The target is a bacterial carrier domain-containing protein, or possibly one domain of it.

Target sequence: MKHEQLVREFFARNAASSLPEGQDGLDVYYLDAGLIDSFGIVTMISDFESALGITFTAEDMQSYEFQTVGGLIGILDRLAASSAA

Starting nanobody (VHH), numbered sequentially along the chain: EVQLQESGGGLVQAGGSLRLSCAASGSISSDYVMGWYRQAPGKQREVVAVIMSDGSTRYVDSVKGRFTISRDNAKNTVYLQMNSLKPEDTAVYYCNVMQFFPLLTQEWGKGTLVTVSS

Modelled complex:
């Protein structure tokens, strides 16, 4: 996972609590858990699009993957790889 | 199902003001973020201002002190008051609603053009 550190750093700066280490942190449902607020979600999308030169699609944001930390990293990896090609 | 319609765009001289409106039709849940994004030619769409269901607001730094977002709950309408406009504010402005339950959903308006001449 190429963007795990980027995502974990975002949550370290912006979240109400720290993520568990390892797979337990990747399985966190950050949208449901109250880890970040509604503005935090808007900020997250804007920050990652700017940092990686990507654009989230509506399908990405509505996917089940988008709801977990690990799924979010997977989406970023895919979108960044498509942008580099 | 929510549909969004923007209005209020146009041509204005630098230093001038415009007020954008975004009327929502259909059902909006009690837990949402509504706001304004903009996209200049050749650039990525960026967040400008949002208002949350509890009434709290947030702005991108480049518009703080110049733009104000507000909401009329009775009319399901969100406004963006844009003062002290600069040529770099030229963009298509899009209204957006994000709803968080049961899944993250997002609806976009069709956009309204704002052109700021020097």
């Amino acid at each position: 996972m190429k963007h795990e550190q980027l995502v974990r750093e975002f949550f370290a700066r912006n979240a109400a609590s720290s993520l568990p280490e390892g797979q337990d942190g990747l399985d966190v449902y950050y949208l449901d858990a109250g880890l970040i607020d509604s503005f935090g979600i808007v900020t997250m999308i804007s920050d990652f699009e700017s940092a990686l030169g990507i654009t989230f699609t509506a399908e990405d944001m509505q996917s089940y993957e988008f709801q977990t930390v690990g799924g979010l990293i997977g989406i970023l990896d895919r979108l960044a790889a498509s942008s580099a090609a | 199902e929510v549909q969004l319609q923007e209005s209020g765009g146009g041509l204005v001289q630098a230093g001038g003001s415009l007020r954008l409106s975004c009327a929502a039709s259909g059902s909006i849940s009690s837990d949402y973020v509504m706001g304004w994004y903009r996209q200049a030619p050749g650039k990525q769409r960026e967040v400008v201002a949002v208002i949350m269901s509890d009434g709290s607001t947030r702005y991108v730094d480049s518009v703080k002190g110049r733009f104000t977002i507000s909401r009329d709950n009775a009319k399901n309408t969100v406004y963006l008051q844009m003062n002290s406009l600069k040529p770099e504010d030229t963009a298509v402005y899009y209204c957006n609603v994000m709803q968080f339950f049961p899944l993250l959903t997002q609806e976009w308006g069709k956009g309204t053009l704002v052109t700021v001449s020097s």

All structures and effects described here are computational predictions for the binding interface, not measurements.

If the binder undergoes V50→W + F100→Y + L103→M + T105→L, its complex with the target is predicted to form less readily than the starting design's. Originally, binder V50 rests on target F39 and binder F100 on target S38 and I41, while the other two positions hardly reach the target. The variant cannot be placed reliably, and the loss cannot be assigned to one substitution.

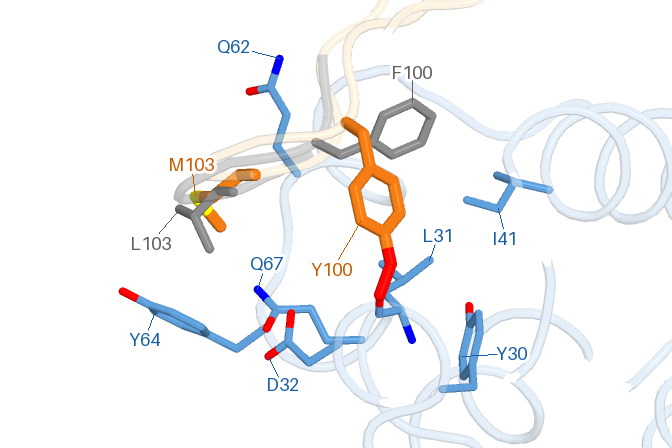
F100→Y and L103→M near target L31, I41, Q62 and Q67, with old side chains gray, new ones orange and target residues blue. The close-ups each come from a single predicted structure, whose polar contacts are dashed; the text goes by what most predictions agree on, which may be fewer bonds.

The predicted consequence of F100→Y alone is a loss in complex formation, again with no dependable binding position. The added hydroxyl may be poorly accommodated where this CDR3 ring lies against target S38 and I41, which could also account for the previous result.

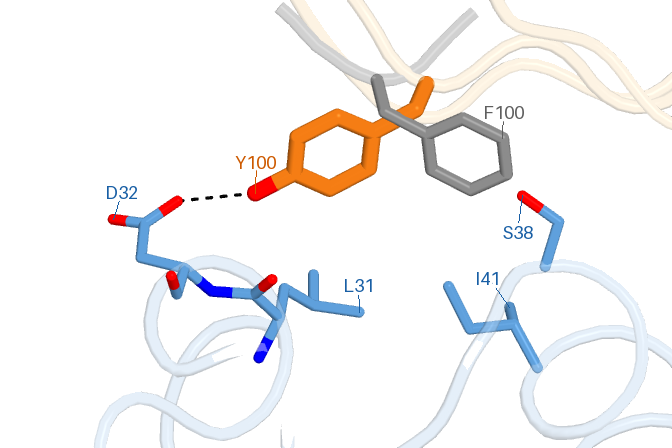
F100→Y beside target L31, D32, S38 and I41.

With Q106→R, predicted binding goes up. The CDR3 glutamine simply lies against target M61, whereas arginine forms a salt bridge with target E49 and a hydrogen bond to the backbone of target F56. Its length and positive charge probably bring these polar partners within reach. This variant becomes the running best.

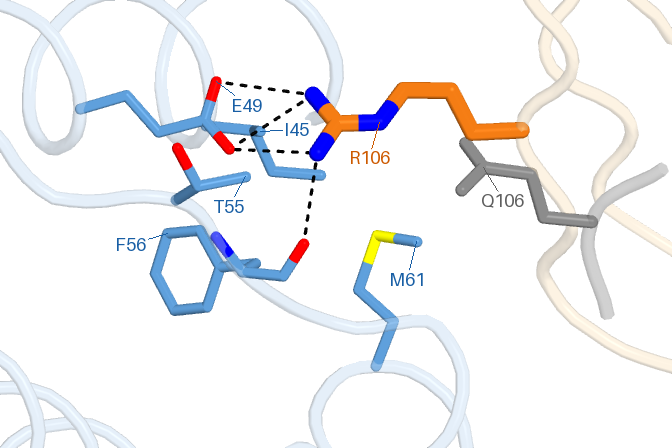
Q106→R beside target I45, E49, F56 and M61.

All told, the V50→I + R58→K + L103→E variant is expected to bind more weakly than the running best. Both CDR2 positions stay on target F39, binder I50 also reaches target V42, and binder E103 adds a hydrogen bond to target Q62. These contacts do not explain the decline.

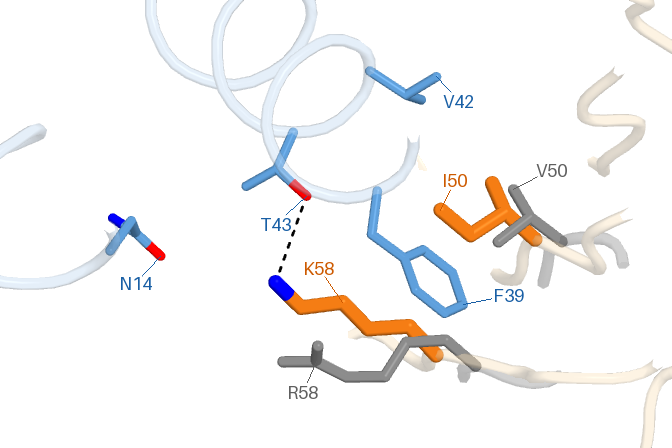
R58→K and V50→I near target F39, V42 and T43.

For R58→M + F100→V + R106→V, the computed binding verdict is strongly unfavorable. No reliable complex emerges. The substitutions replace an arginine on target F39, the ring on target S38 and I41, and the charge paired with target E49, so several losses may be compounding.

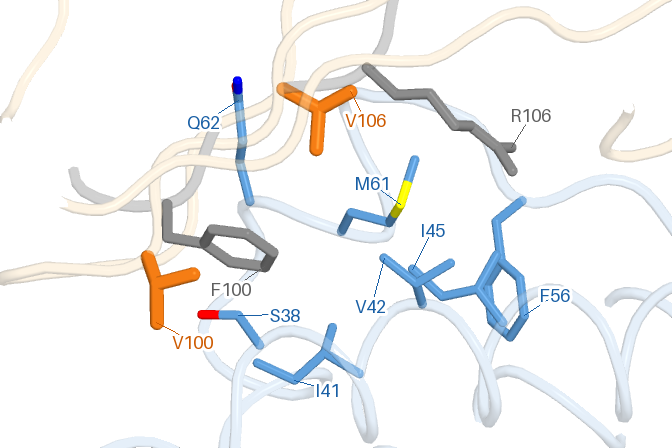
R106→V and F100→V near target S38, I41, F56 and M61.

If the binder takes M52→N + M98→F + R106→G, the complex is predicted to form less readily. Binder N52 stays on target F39, now joined by binder V33 and S56, and binder F98 keeps methionine's contacts with target V42 and I45. Glycine gives up both polar bonds of R106 and only grazes target M61, the likeliest source of the loss.

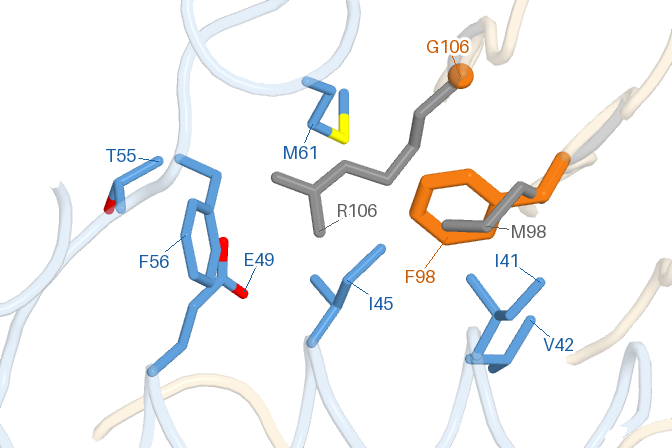
M98→F and R106→G near target V42, I45, E49 and F56.

The modelled effect of V33→N on complex formation is a loss. The CDR1 valine fits against target S38 and V42, but asparagine scarcely meets either. Although binder V50 picks up target V42, a compact nonpolar side chain appears to suit position 33 better than an amide.

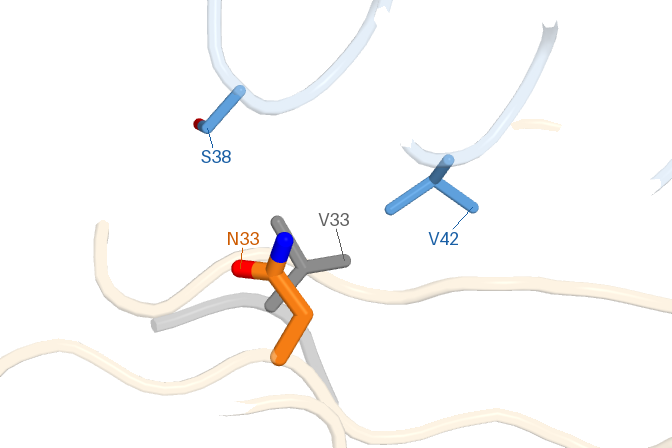
V33→N beside target S38 and V42.

With L104→S, predicted binding goes down. Serine still contacts target M61 and F66, but leucine's backbone hydrogen bond to target Q62 disappears, as does the contact of binder M98 with target V42. A small polar side chain probably covers this hydrophobic patch less well.

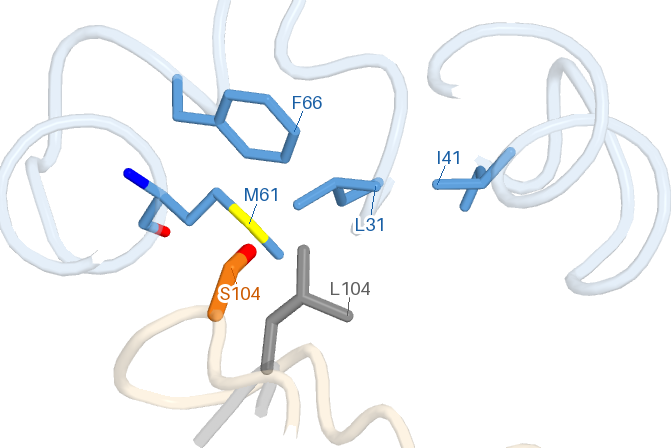
L104→S beside target L31, I41, M61 and F66.

Overall, the Q99→N + L104→Y + T105→S + R106→E variant is expected to bind far more weakly. Its position on the target is unresolved. Binder Q99 and T105 have little contact to lose, so likelier causes are tyrosine crowding target M61 and F66, or glutamate facing the like charge of target E49.

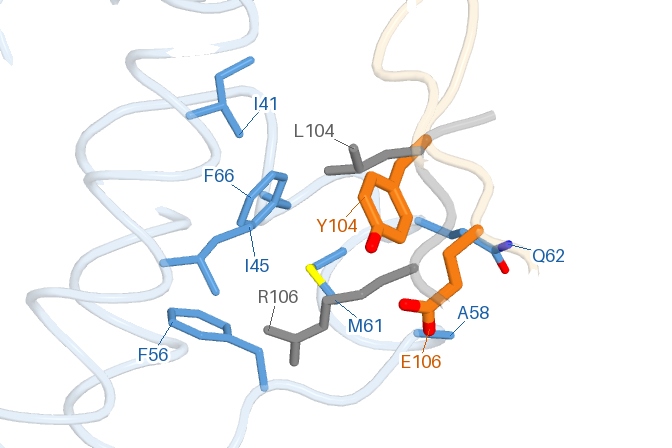
L104→Y and R106→E near target F56, M61, Q62 and F66.

Looking at F100→W + L103→Y + R106→L, the predicted binding verdict is unfavorable. Binder W100 keeps target S38 and I41, adds L31 and hydrogen-bonds to S38, so a larger ring can fit here. Binder Y103 stays on target Q62. Binder L106 trades arginine's polar bonds for nonpolar contact with target I45 and M61, which may outweigh the gains.

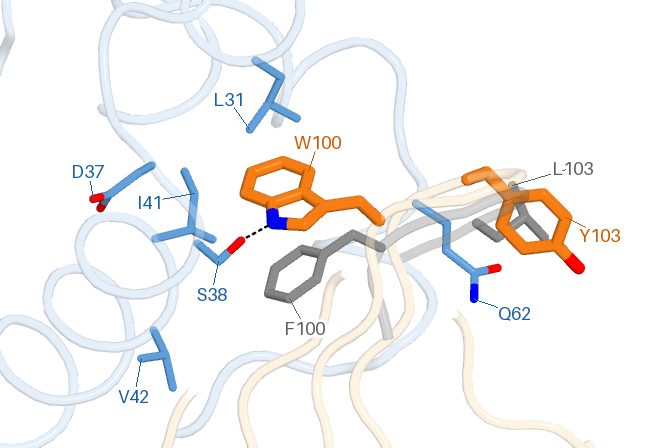
F100→W and L103→Y near target L31, S38, I41 and Q62.

If the binder undergoes M52→N + M98→L + T105→Y, the complex is predicted to form more readily. Binder N52 keeps target F39 and gains a hydrogen bond to target S38, while binder V33 and S56 also close on F39. Binder L98 meets target V42 and I45 more lightly than methionine, and binder Y105 finds no stable partner. The CDR2 change is thus a plausible contributor, though it is not isolated. All three carry into the running best.

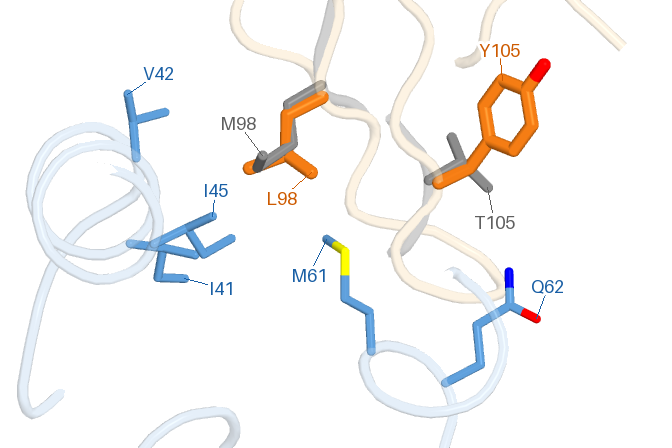
M98→L and T105→Y near target V42, I45, M61 and Q62.

The predicted consequence of R58→H + L98→D + F100→Y is a large loss in complex formation, with no trustworthy placement. Tyrosine at 100 is already unfavorable alone. Aspartate brings a charge toward nonpolar target I41, V42 and I45, and histidine alters a contact with target F39, either of which could deepen the loss.

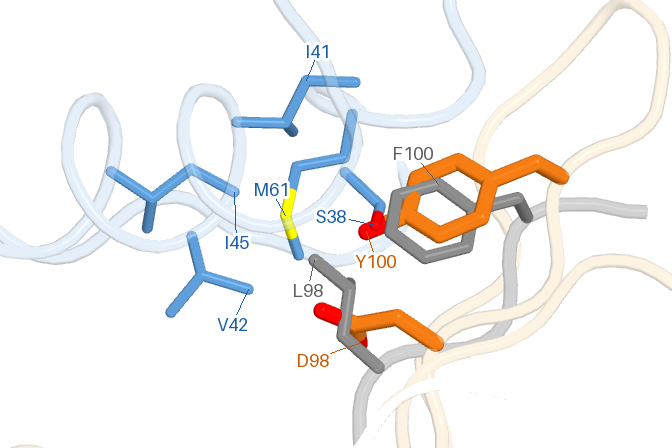
F100→Y and L98→D near target S38, I41, V42 and I45.

With T57→F + L103→Q + Y105→V, modelled binding goes up. Binder position 57 still only brushes target F39, position 103 remains on target Q62, and V105 makes a faint contact with Q62. Such small differences leave the gain unexplained. The variant becomes the running best.

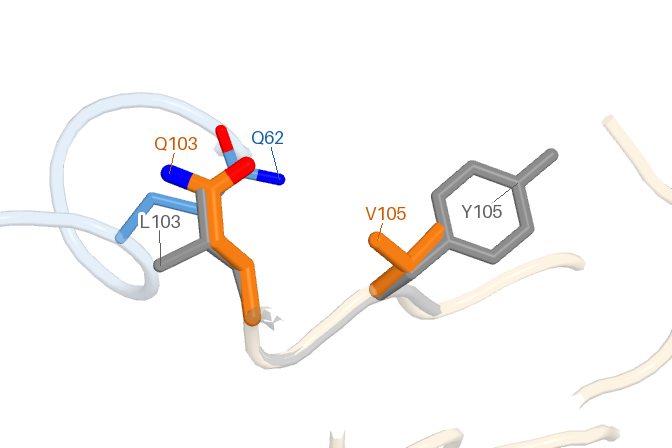
L103→Q and Y105→V beside target Q62.

On balance, the Q103→G variant is expected to bind about as strongly as the running best, which is retained. Glycine nearly loses contact with target Q62, but binder V105 settles there and binder L98 meets target I45. The backbone hydrogen bond of binder L104 moves from target Q62 to M61, suggesting that the loop adjusts to compensate.

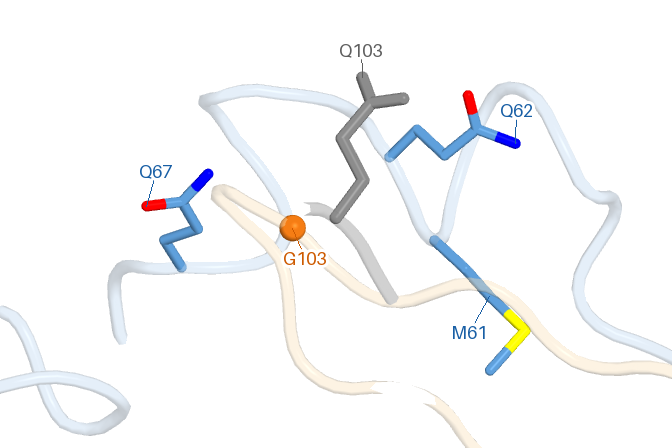
Q103→G beside target M61, Q62 and Q67.

For V50→L + I51→F + S56→T + L98→N, the computed binding verdict is unfavorable. The three CDR2 positions keep their contacts with target F39, marginal in the case of 51, and binder L50 and N98 both meet target V42. However, binder N52 loses its hydrogen bond to target S38. That loss, or an amide against a nonpolar surface, may be responsible.

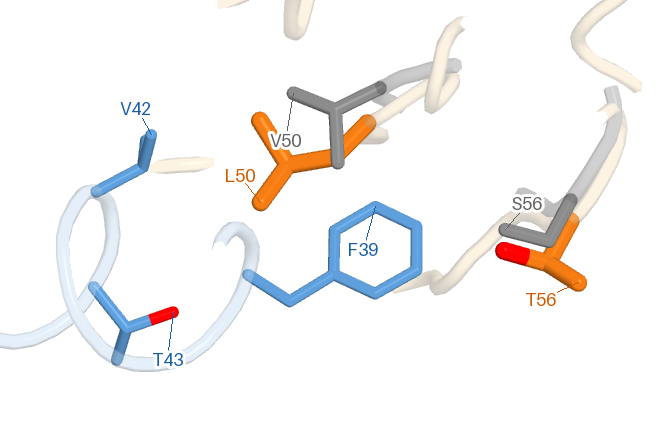
V50→L and S56→T near target F39, V42 and T43.

If the binder takes F101→G + Q103→G + L104→I + V105→Y, the complex is predicted to form more readily. Binder I104 adds target L31 to leucine's contacts with M61 and F66, and its backbone bonds to M61 instead of Q62. Binder Y105 now rests on target Q62 and binder L98 on target V42. Position 101 has no lasting contact before or after. Since Q103→G alone is neutral, the gain probably needs the other substitutions, with the glycines perhaps letting the loop seat better. All four enter the running best.

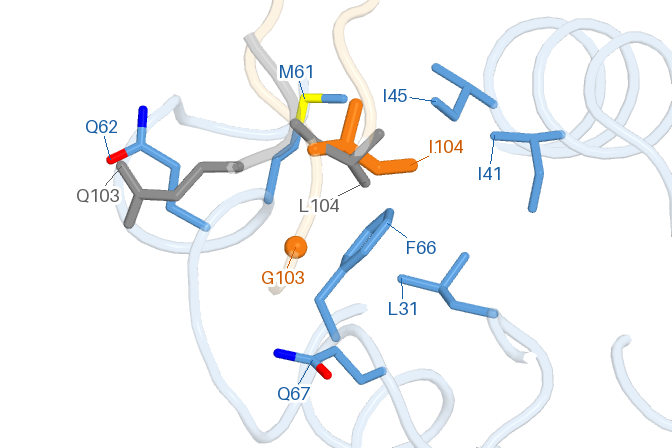
L104→I and Q103→G near target L31, M61, Q62 and F66.

The modelled consequence of L98→M + G103→L + Y105→L is a large loss in complex formation. Binder M98 adds target I45, and binder L103 takes over target Q62 as position 105 withdraws. Meanwhile, binder I104 loses both its side-chain contact and its backbone bond with target M61, and binder N52 loses its bond to target S38. The damage thus seems to spread beyond the substituted positions.

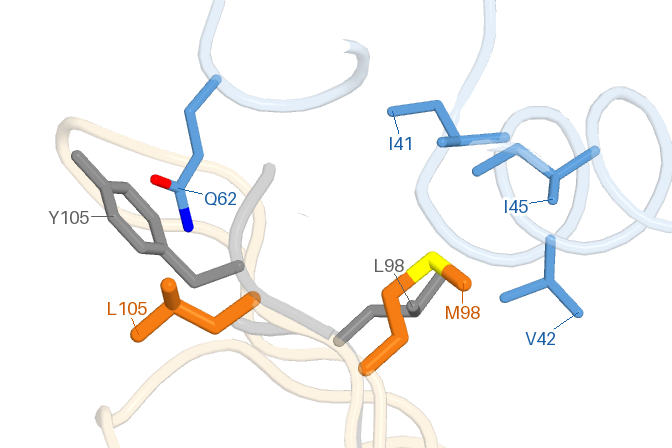
L98→M and Y105→L near target I41, V42, I45 and Q62.

With F57→T + I104→P + Y105→T, predicted binding goes down. Position 57 remains marginal. Binder P104 keeps target M61 and F66 but loses L31 and, lacking an amide hydrogen, cannot donate a backbone bond to M61. Binder T105 only skims target Q62. New backbone bonds to Q62 from binder positions 103 and 104 apparently do not compensate.

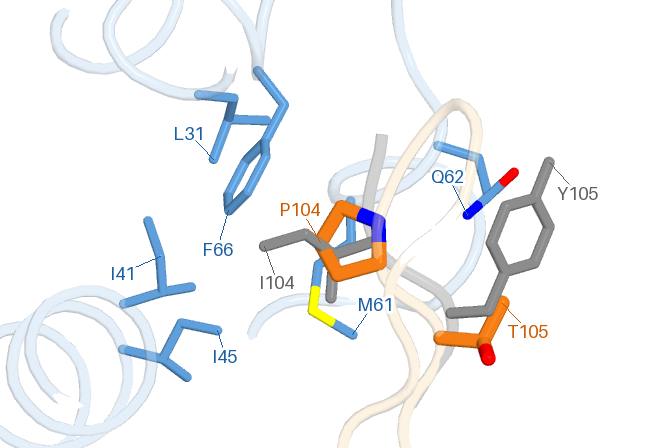
I104→P and Y105→T near target L31, M61, Q62 and F66.

All told, the V33→N + R58→Y + F100→L variant is expected to bind far more weakly. Binder N33 again pulls away from target S38 and V42, and binder L100 keeps target I41 but loses S38. Binder Y58 stays on target F39, while binder L98 leaves target V42. Thinner coverage of this helix probably accounts for much of the decline.

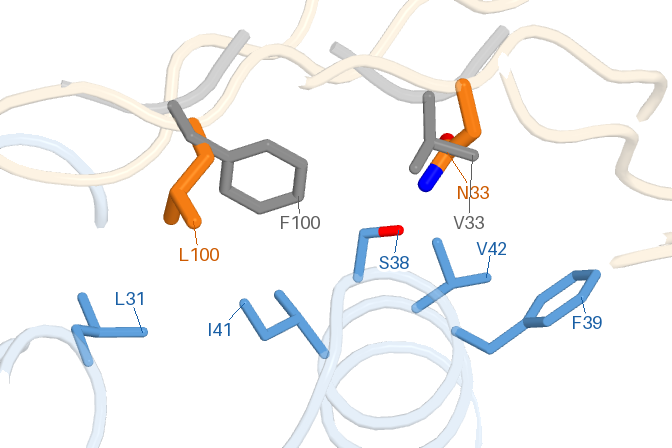
V33→N and F100→L near target S38, F39, I41 and V42.

The best design overall carries M52→N + T57→F + M98→L + F101→G + L103→G + L104→I + T105→Y + Q106→R. It is predicted to bind far better than the starting design, with a confidently modelled interface.

Final sequence: EVQLQESGGGLVQAGGSLRLSCAASGSISSDYVMGWYRQAPGKQREVVAVINSDGSFRYVDSVKGRFTISRDNAKNTVYLQMNSLKPEDTAVYYCNVLQFGPGIYREWGKGTLVTVSS

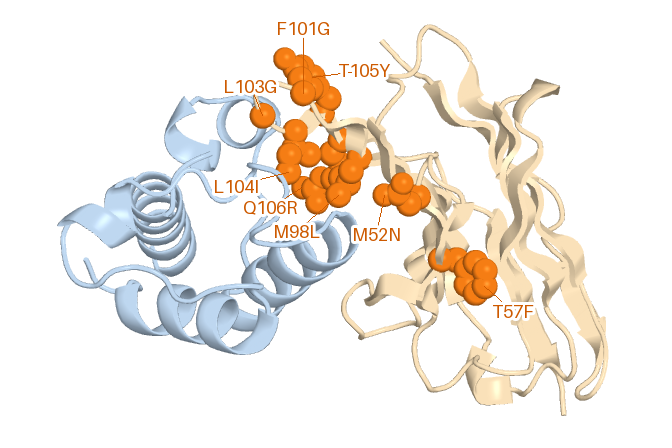
The final complex, with the target pale blue, the binder pale orange and side chains that differ from the start as orange spheres.

Against this target, the predictions favor close coverage of the helix bearing S38, F39, I41 and V42. The binder supplies compact nonpolar V33, a phenylalanine ring at 100 and aliphatic L98. Its V50, N52, S56 and R58 surround target F39, with N52 also hydrogen-bonding to target S38. Target L31, M61 and F66 suit a branched hydrophobic residue at binder position 104, with its backbone bonded to M61. Nearby, binder Y105 covers target Q62, and position 103 needs no side chain. The clearest single gain is arginine at binder position 106, which pairs with target E49 and the F56 backbone.

The predictions disfavor binder N33, Y100 and S104, each tested alone. Replacing R106 or putting aspartate or asparagine at 98 also accompanies losses, though only in combinations. Added contacts do not by themselves improve predicted binding, particularly when existing polar bonds are lost in exchange.